Fitting a minibinder to a DUF192 domain-containing protein

How can a small helical protein cover a surface that mixes oily side chains with polar groups? This site on a DUF192 domain-containing protein presents phenylalanines and a leucine on a helix, beside loops carrying more hydrophobic residues, a histidine and backbone groups that can hydrogen-bond.

The target sequence: MPSLQIQNLTQPLAQPLNAKYCDTFLCQFRGLMFRRDLATDEGLLLVQKRENRTESAIHMLFMLIDLTVVWIDASYHIVDVKLAQRWHLAYAPQSPAKYVLELPVDRFSEFKIGDQLQFNETNLD

The starting binder, 67 residues long: DPRLDLERMVLRNRIAKIEILADAYEAAGGDEKPLRENYGLSIEQLQDMHRISKALLAQVEAKIAAQ

Here is the predicted structure of the unmutated complex.
Amino acid sequence: MPSLQIQNLTQPLAQPLNAKYCDTFLCQFRGLMFRRDLATDEGLLLVQKRENRTESAIHMLFMLIDLTVVWIDASYHIVDVKLAQRWHLAYAPQSPAKYVLELPVDRFSEFKIGDQLQFNETNLD
Amino acid sequence: DPRLDLERMVLRNRIAKIEILADAYEAAGGDEKPLRENYGLSIEQLQDMHRISKALLAQVEAKIAAQ
Repeated sequence: MPSLQIQNLTQPLAQPLNAKYCDTFLCQFRGLMFRRDLATDEGLLLVQKRENRTESAIHMLFMLIDLTVVWIDASYHIVDVKLAQRWHLAYAPQSPAKYVLELPVDRFSEFKIGDQLQFNETNLD
Repeated sequence: DPRLDLERMVLRNRIAKIEILADAYEAAGGDEKPLRENYGLSIEQLQDMHRISKALLAQVEAKIAAQ
């Protein structure tokens, strides 16, 4: 599964962020289920078929950890940011999203609605 | 209640995906290897997830019916 380095062009991140690119049925079904922790620089980027509010909803079923969840539109602007509690049935963004970024809870303050993100491939060679 | 509608939709979608995987397992003659290698799951875990998700859906549907 390819990885992306994510940058925040609006405000520098406190440390690097590398997210796995998750656009397949297989990856999106598994998600971060049963993970006991995430590294501080680790993330999962869920890539939806289209920019949509309810289709970008997530659930926290079968999760052992809480997450920071960042919803991102097709133009790479953040449209919502929430702390998601494990076992909560559903979270949806306030506006349509194309991407959903799942991160450790301690990264929550680094992402604000309206921030511009950039996704960079890490395997160019 | 729009929150309950969202929860119902999310649970229904999750159950449908579990059923796709369960059907694939049966079609492969009960071979767990694809399920384990691709999803890190046993068939028992998948069956547990199915049962729990259906129970949660029933609870959400009961709350909707009580409105």

Every structure and every verdict on binding here comes from computation, not from experiment. Mutated residues are always the binder's, and the residues they touch are the target's. Each step starts from the best design so far and is compared with it.

1. What follows from Leu41 to Gln, Met49 to Phe and Leu56 to Arg? Loop residue Leu41 only grazes the target, while in helix 3 Met49 rests against Phe29, Met33 and Phe62, and Leu56 against Leu61 and Leu89. The variant is predicted to bind much more weakly and has no reliable placement. Charge or bulk at hydrophobic contacts could be responsible, but no mutation is isolated.

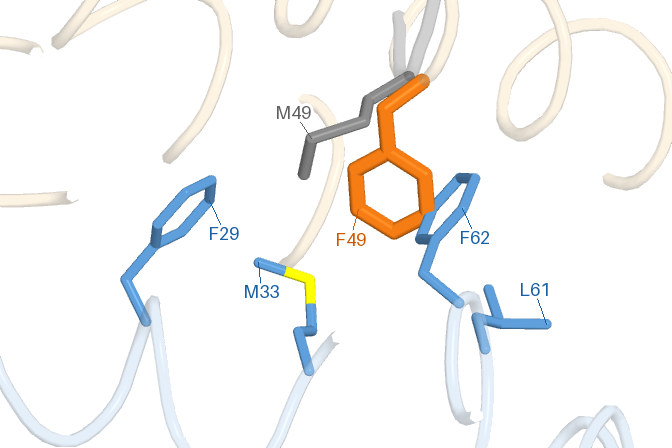
Met49 to Phe, overlaid on the earlier pose near target Phe29, Met33 and Phe62, with the old side chain gray, the new orange and target residues blue. Each close-up shows one of several predicted models, with close polar atoms joined by dashes; the discussion ignores those that don't recur across predictions.

2. Glu7 and Leu11 in helix 1 both touch Leu89, so what do Glu7 to Arg and Leu11 to Ser do? The pair is predicted to be damaging, and the binder's position becomes uncertain. Serine may be too small and polar to cover Leu89, though arginine could contribute.

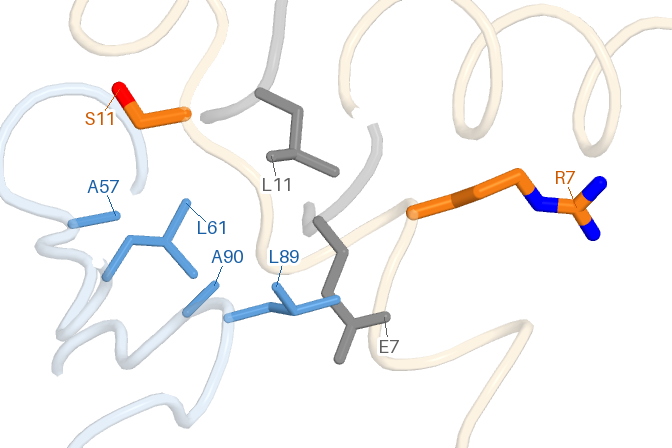
Glu7 to Arg and Leu11 to Ser, overlaid on the earlier pose near target Leu61, Leu89 and Ala90.

3. How do Arg3 to His and Arg14 to Gly fare in helix 1? Arg3 skims His88, while Arg14 lies against Phe29 and His59, hydrogen-bonding to His59 and the Phe29 backbone. The mutations are predicted to be tolerated. His3 grazes Ala90 and Gly14 hardly reaches Phe29, while binder Leu41 and Met49 pick up target Phe34. Perhaps arginine's bonds only just repay the cost of removing its charge from water.

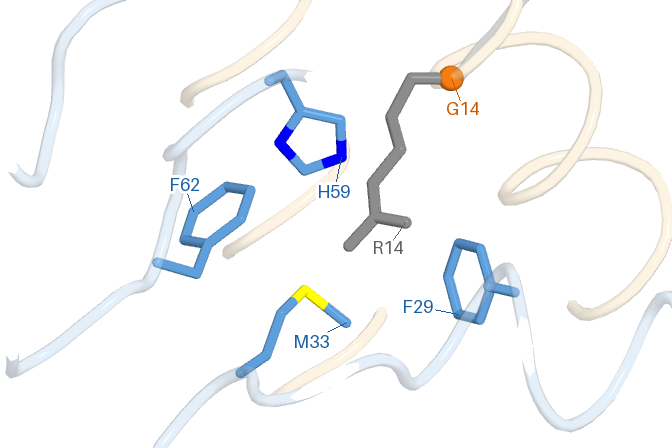
Arg14 to Gly beside target Phe29, Met33, His59 and Phe62.

4. What about Leu6 to Trp with Glu7 to Thr? Early in helix 1, Leu6 meets Ala90 and Ala92, and Glu7 meets Leu89. Predicted binding is much weaker, with no dependable pose. Tryptophan may be too large to sit against this loop, although threonine's share is unknown.

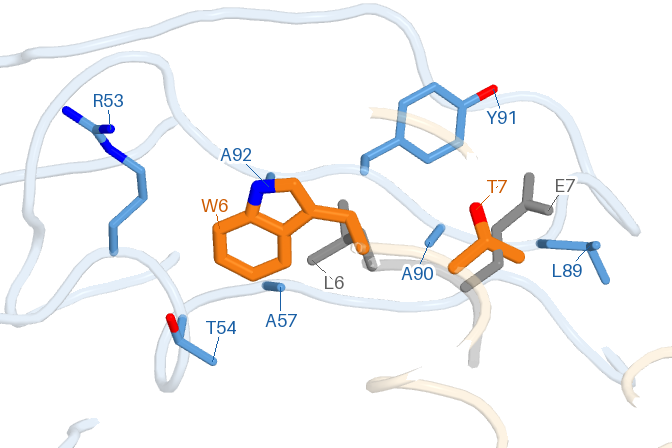
Leu6 to Trp and Glu7 to Thr near target Thr54, Leu89, Ala90 and Ala92.

5. What comes of Arg14 to Leu with Ala55 to Gly? Arg14 packs against and hydrogen-bonds to Phe29 and His59, whereas Ala55 in helix 3 has no lasting contact. This design is predicted to bind much more tightly, and both mutations are carried forward. Leu14 still touches Phe29 and His59; binder Ile20 gains target Phe25, and Met49 trades Phe29 for Phe34. Leucine plausibly supplies packing that glycine cannot, without burying a charge, though Gly55 may also matter.

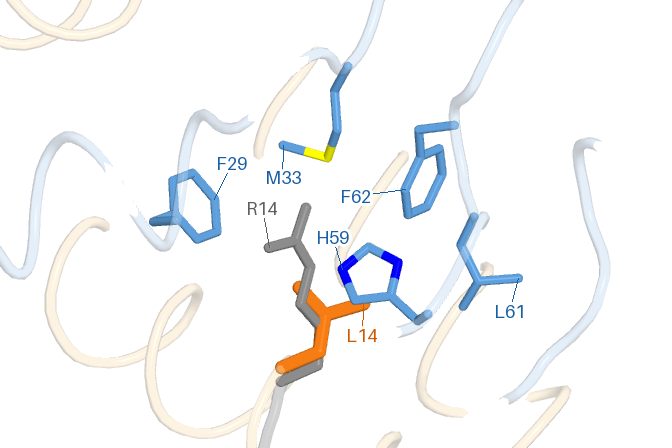
Arg14 to Leu among target Phe29, His59, Leu61 and Phe62.

6. Does Met9 to Phe matter, given that this helix 1 methionine leans on Thr54? Predicted binding is about the same. Phe9 keeps Thr54 and adds Glu55, polar neighbors that probably offer an aromatic ring little reward.

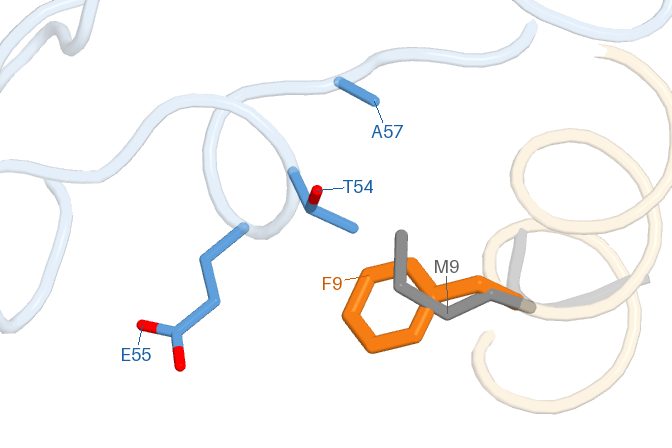
Met9 to Phe beside target Thr54, Glu55 and Ala57.

7. What is the effect of Leu6 to Ser, Leu46 to Ile and Ser53 to Ala? Leu6 now contacts Thr54, Ala90 and Ala92; in helix 3, Leu46 brushes Phe29 and Ser53 brushes Phe62. The variant is predicted to bind more weakly. Ser6 scarcely reaches the alanines, Ile46 still brushes Phe29, and Ala53 loses touch. Lost leucine packing may outweigh the contacts gained by binder Met9 and Val10.

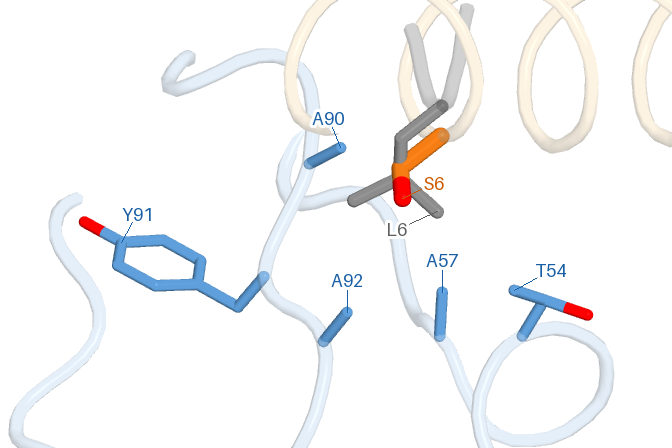
Leu6 to Ser near target Thr54, Ala90 and Ala92.

8. Arg3 currently has no persistent partner, so what does Arg3 to Asn do? The mutation is predicted to be tolerated. Asn3 just grazes Ala90, which suggests a position on the fringe of the interface.

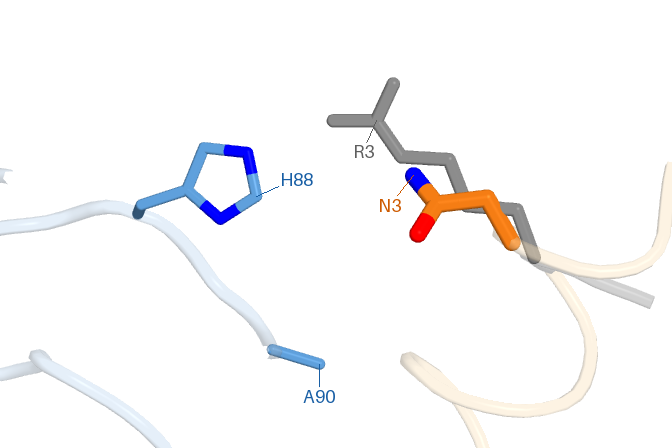
Arg3 to Asn beside target His88 and Ala90.

9. How does the binder respond to Glu7 to Asp, Leu14 to Lys and Ser53 to Gln? Glu7 touches Leu89, Leu14 covers Phe29 and His59, and Ser53 skims Phe62. The combination is predicted to be severely damaging, and no trustworthy complex emerges. Lysine's charge beside Phe29 is a suspect, but arginine is accommodated there in the starting design, so the other mutations may share the blame.

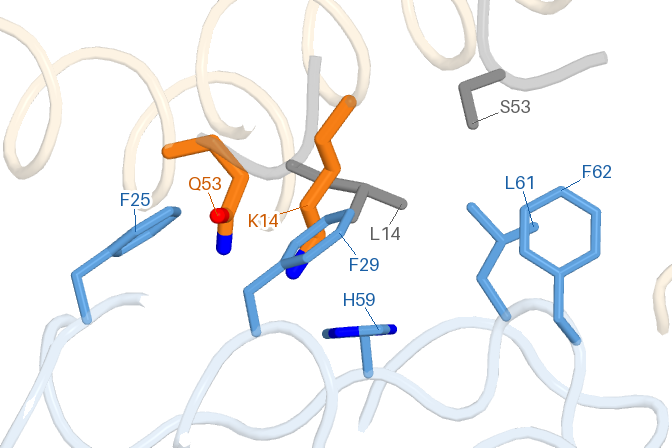
Leu14 to Lys and Ser53 to Gln near target Phe29, His59 and Phe62.

10. Where Leu56 meets Leu61 and Leu89, what does Leu56 to Phe bring? It is predicted to be advantageous and joins the best design so far. Phe56 retains those partners and also reaches Trp87. This lone mutation earns the credit, probably because its ring covers more of the hydrophobic loop surface.

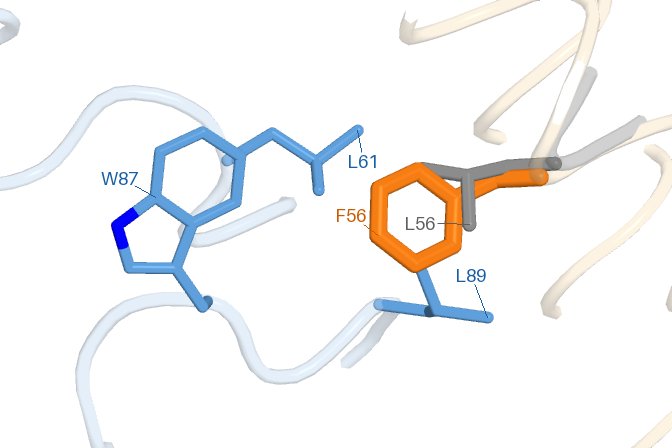
Leu56 to Phe with target Leu61, Trp87 and Leu89.

11. What happens with Leu11 to Glu, Lys17 to Arg and Leu46 to Lys? Leu11 contacts Leu89, Lys17 in helix 1 lies along Phe25 and Phe29, and Leu46 grazes Phe29. The design is predicted to bind far more weakly, and its contacts cannot be assigned reliably. Replacing leucines with charges near oily target residues is a likely cause.

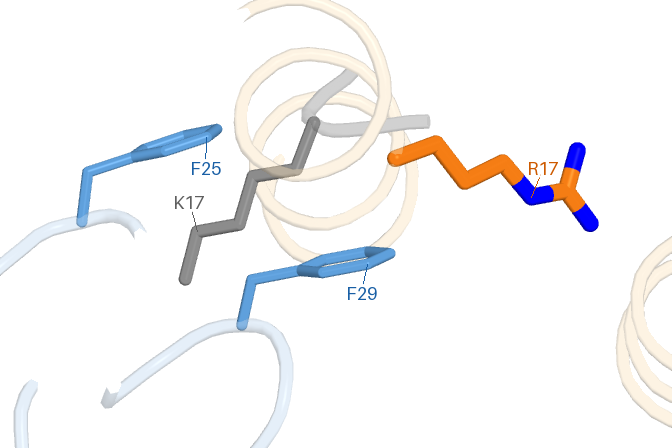
Lys17 to Arg, overlaid on the earlier pose beside target Phe25 and Phe29.

12. With Arg3 now hydrogen-bonded to His88, what does Arg3 to Ser change? Modelled binding hardly moves. Ser3 makes no regular contact, so that bond, probably in competition with water, seems to be worth little.

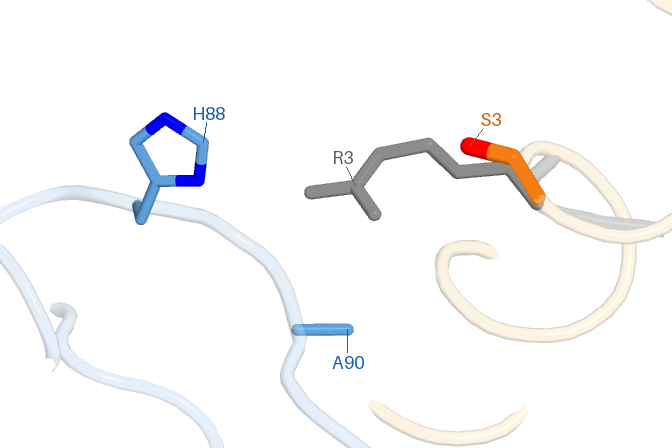
Arg3 to Ser near target His88 and Ala90.

13. How does Glu7 to Tyr fare at its contact with Leu89? It is predicted to be tolerated. Tyr7 spreads across His88, Leu89 and Ala90, but binder Leu6 loses Thr54 and binder Leu11 loses Leu89. The gains and losses may cancel.

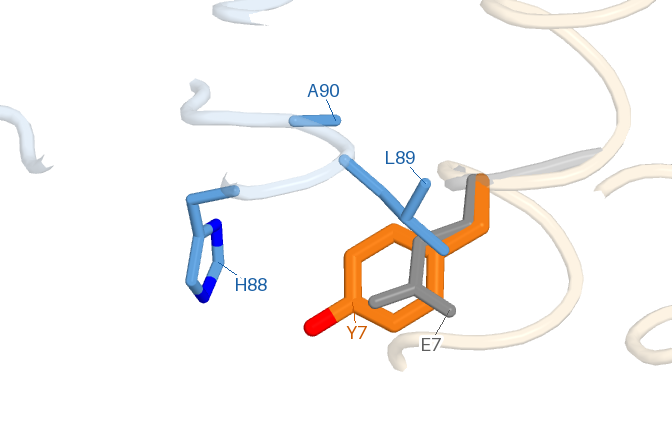
Glu7 to Tyr beside target His88, Leu89 and Ala90.

14. What results from Arg3 to Gln, Val10 to Asn and Ala22 to Leu, all in helix 1? Arg3 bonds to His88, Val10 sits against His59 and Ala90, and Ala22 has no stable partner. The variant is predicted to bind more tightly, and all three mutations are kept. Gln3 hydrogen-bonds to the Ala90 backbone, and Asn10 to the backbone of Ile58 and Leu89 while still touching His59. Leu22 stays unengaged, and binder Leu6 loses Ala90. Asparagine's short amide plausibly helps by satisfying the loop backbone, but it is not tested alone.

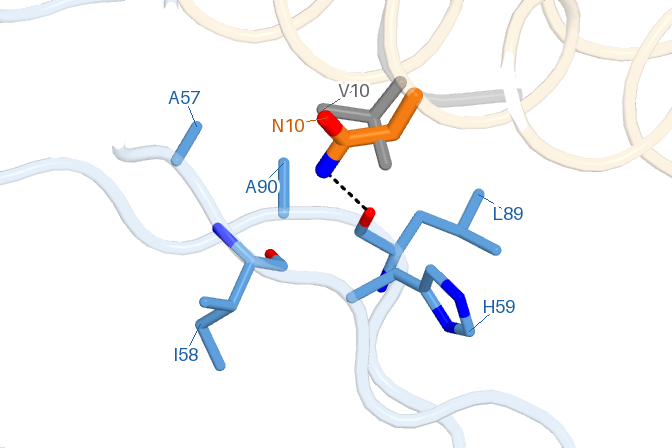
Val10 to Asn among target Ile58, His59, Leu89 and Ala90.

15. Val60 in helix 3 lightly touches Leu89, so what does Val60 to Phe do? The mutation is predicted to be strongly damaging. Phe60 settles against Leu89 while binder Phe56 loses that contact, and binder Leu6 and Leu14 gain partners. The rings may compete for Leu89, but the contacts do not explain so large a loss.

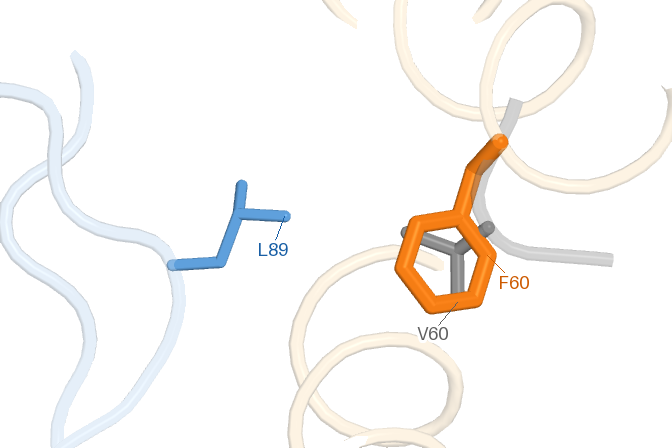
Val60 to Phe beside target Leu89.

16. What about Leu6 to Ala, Glu7 to Phe and Phe56 to His? Leu6 contacts Thr54 and Ala92, Glu7 contacts Leu89, and Phe56 spans Leu61, Trp87 and Leu89. Much weaker binding is predicted, without a credible pose. Since tyrosine is tolerated at position 7, the smaller Ala6 and more polar His56 seem the likelier causes.

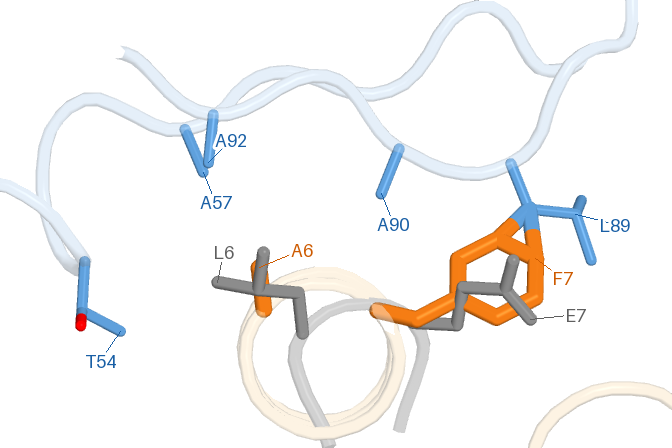
Leu6 to Ala and Glu7 to Phe near target Thr54, Leu89 and Ala92.

17. How do Ile18 to Phe and Met49 to Leu turn out? Ile18 in helix 1 rests on Phe29, and Met49 on Met33, Phe34 and Phe62. Together they are predicted to be highly damaging. Phe18 adds Phe62, Leu49 lacks Met33, binder Leu14 shifts from Phe29 to Phe62, and binder Leu21 loses Phe25. A new ring and a branched replacement for flexible methionine may distort this closely fitted cluster.

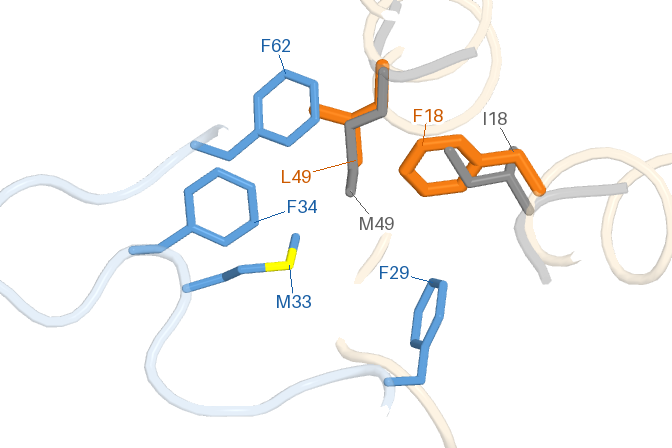
Ile18 to Phe and Met49 to Leu among target Phe29, Met33, Phe34 and Phe62.

18. Given that Gln3 hydrogen-bonds to the Ala90 backbone, what follows from Gln3 to Glu? Predicted binding is essentially unchanged. Glu3 merely brushes Ala90, suggesting that the gain in step 14 does not depend on glutamine's bond.

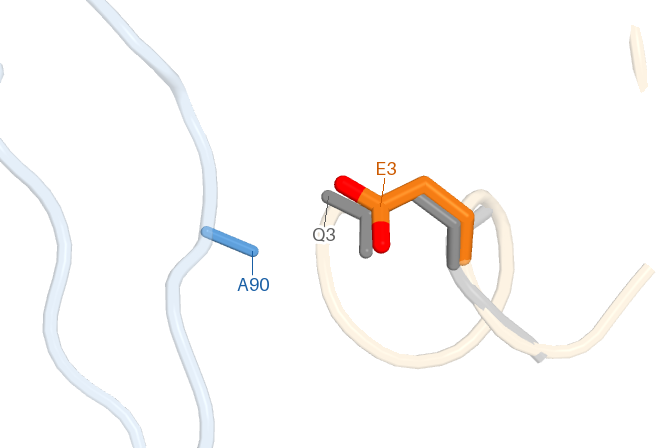
Gln3 to Glu beside target Ala90.

The best design overall comes from step 14 and is predicted to bind much more tightly than the start, with a confidently modelled interface. It carries Arg3 to Gln, Val10 to Asn, Arg14 to Leu, Ala22 to Leu, Ala55 to Gly and Leu56 to Phe.

Its sequence: DPQLDLERMNLRNLIAKIEILLDAYEAAGGDEKPLRENYGLSIEQLQDMHRISKGFLAQVEAKIAAQ

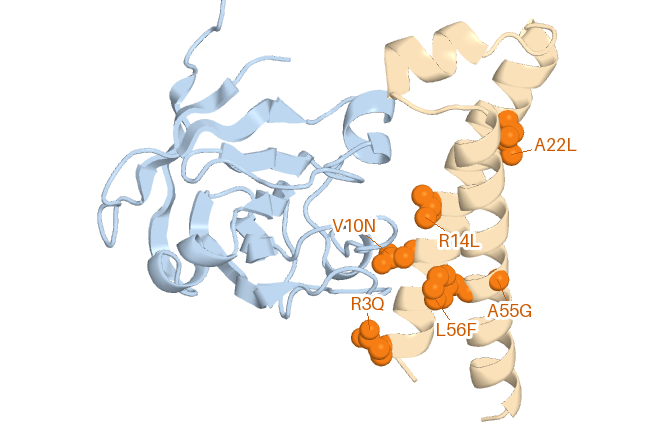
The final complex, with the target pale blue, the binder pale orange and side chains that differ from the start as orange spheres.

The predictions favor a fitted hydrophobic face around target Phe25 and Phe29, built from binder Leu14, Ile18, Ile20, Leu21 and probably the hydrocarbon stem of Lys17. Binder Tyr39 adds packing on Leu26 and Phe29 and a backbone hydrogen bond to Arg30. Flexible Met49 appears to suit target Met33, Phe34 and Phe62, with binder Ile52 also covering Phe62.

Along the target's loops, the predictions favor phenylalanine at binder position 56 and, on evidence from combined mutations, leucines at 6 and 11 and a backbone-bonding asparagine at 10. Position 3 accepts varied polar residues, while 7 and 9 can each take a ring without benefit. The predictions argue against phenylalanine at 60 and, less certainly, against rings at 6, 18 or 49, small residues at 6, and charged or polar residues at 11, 14 or 56.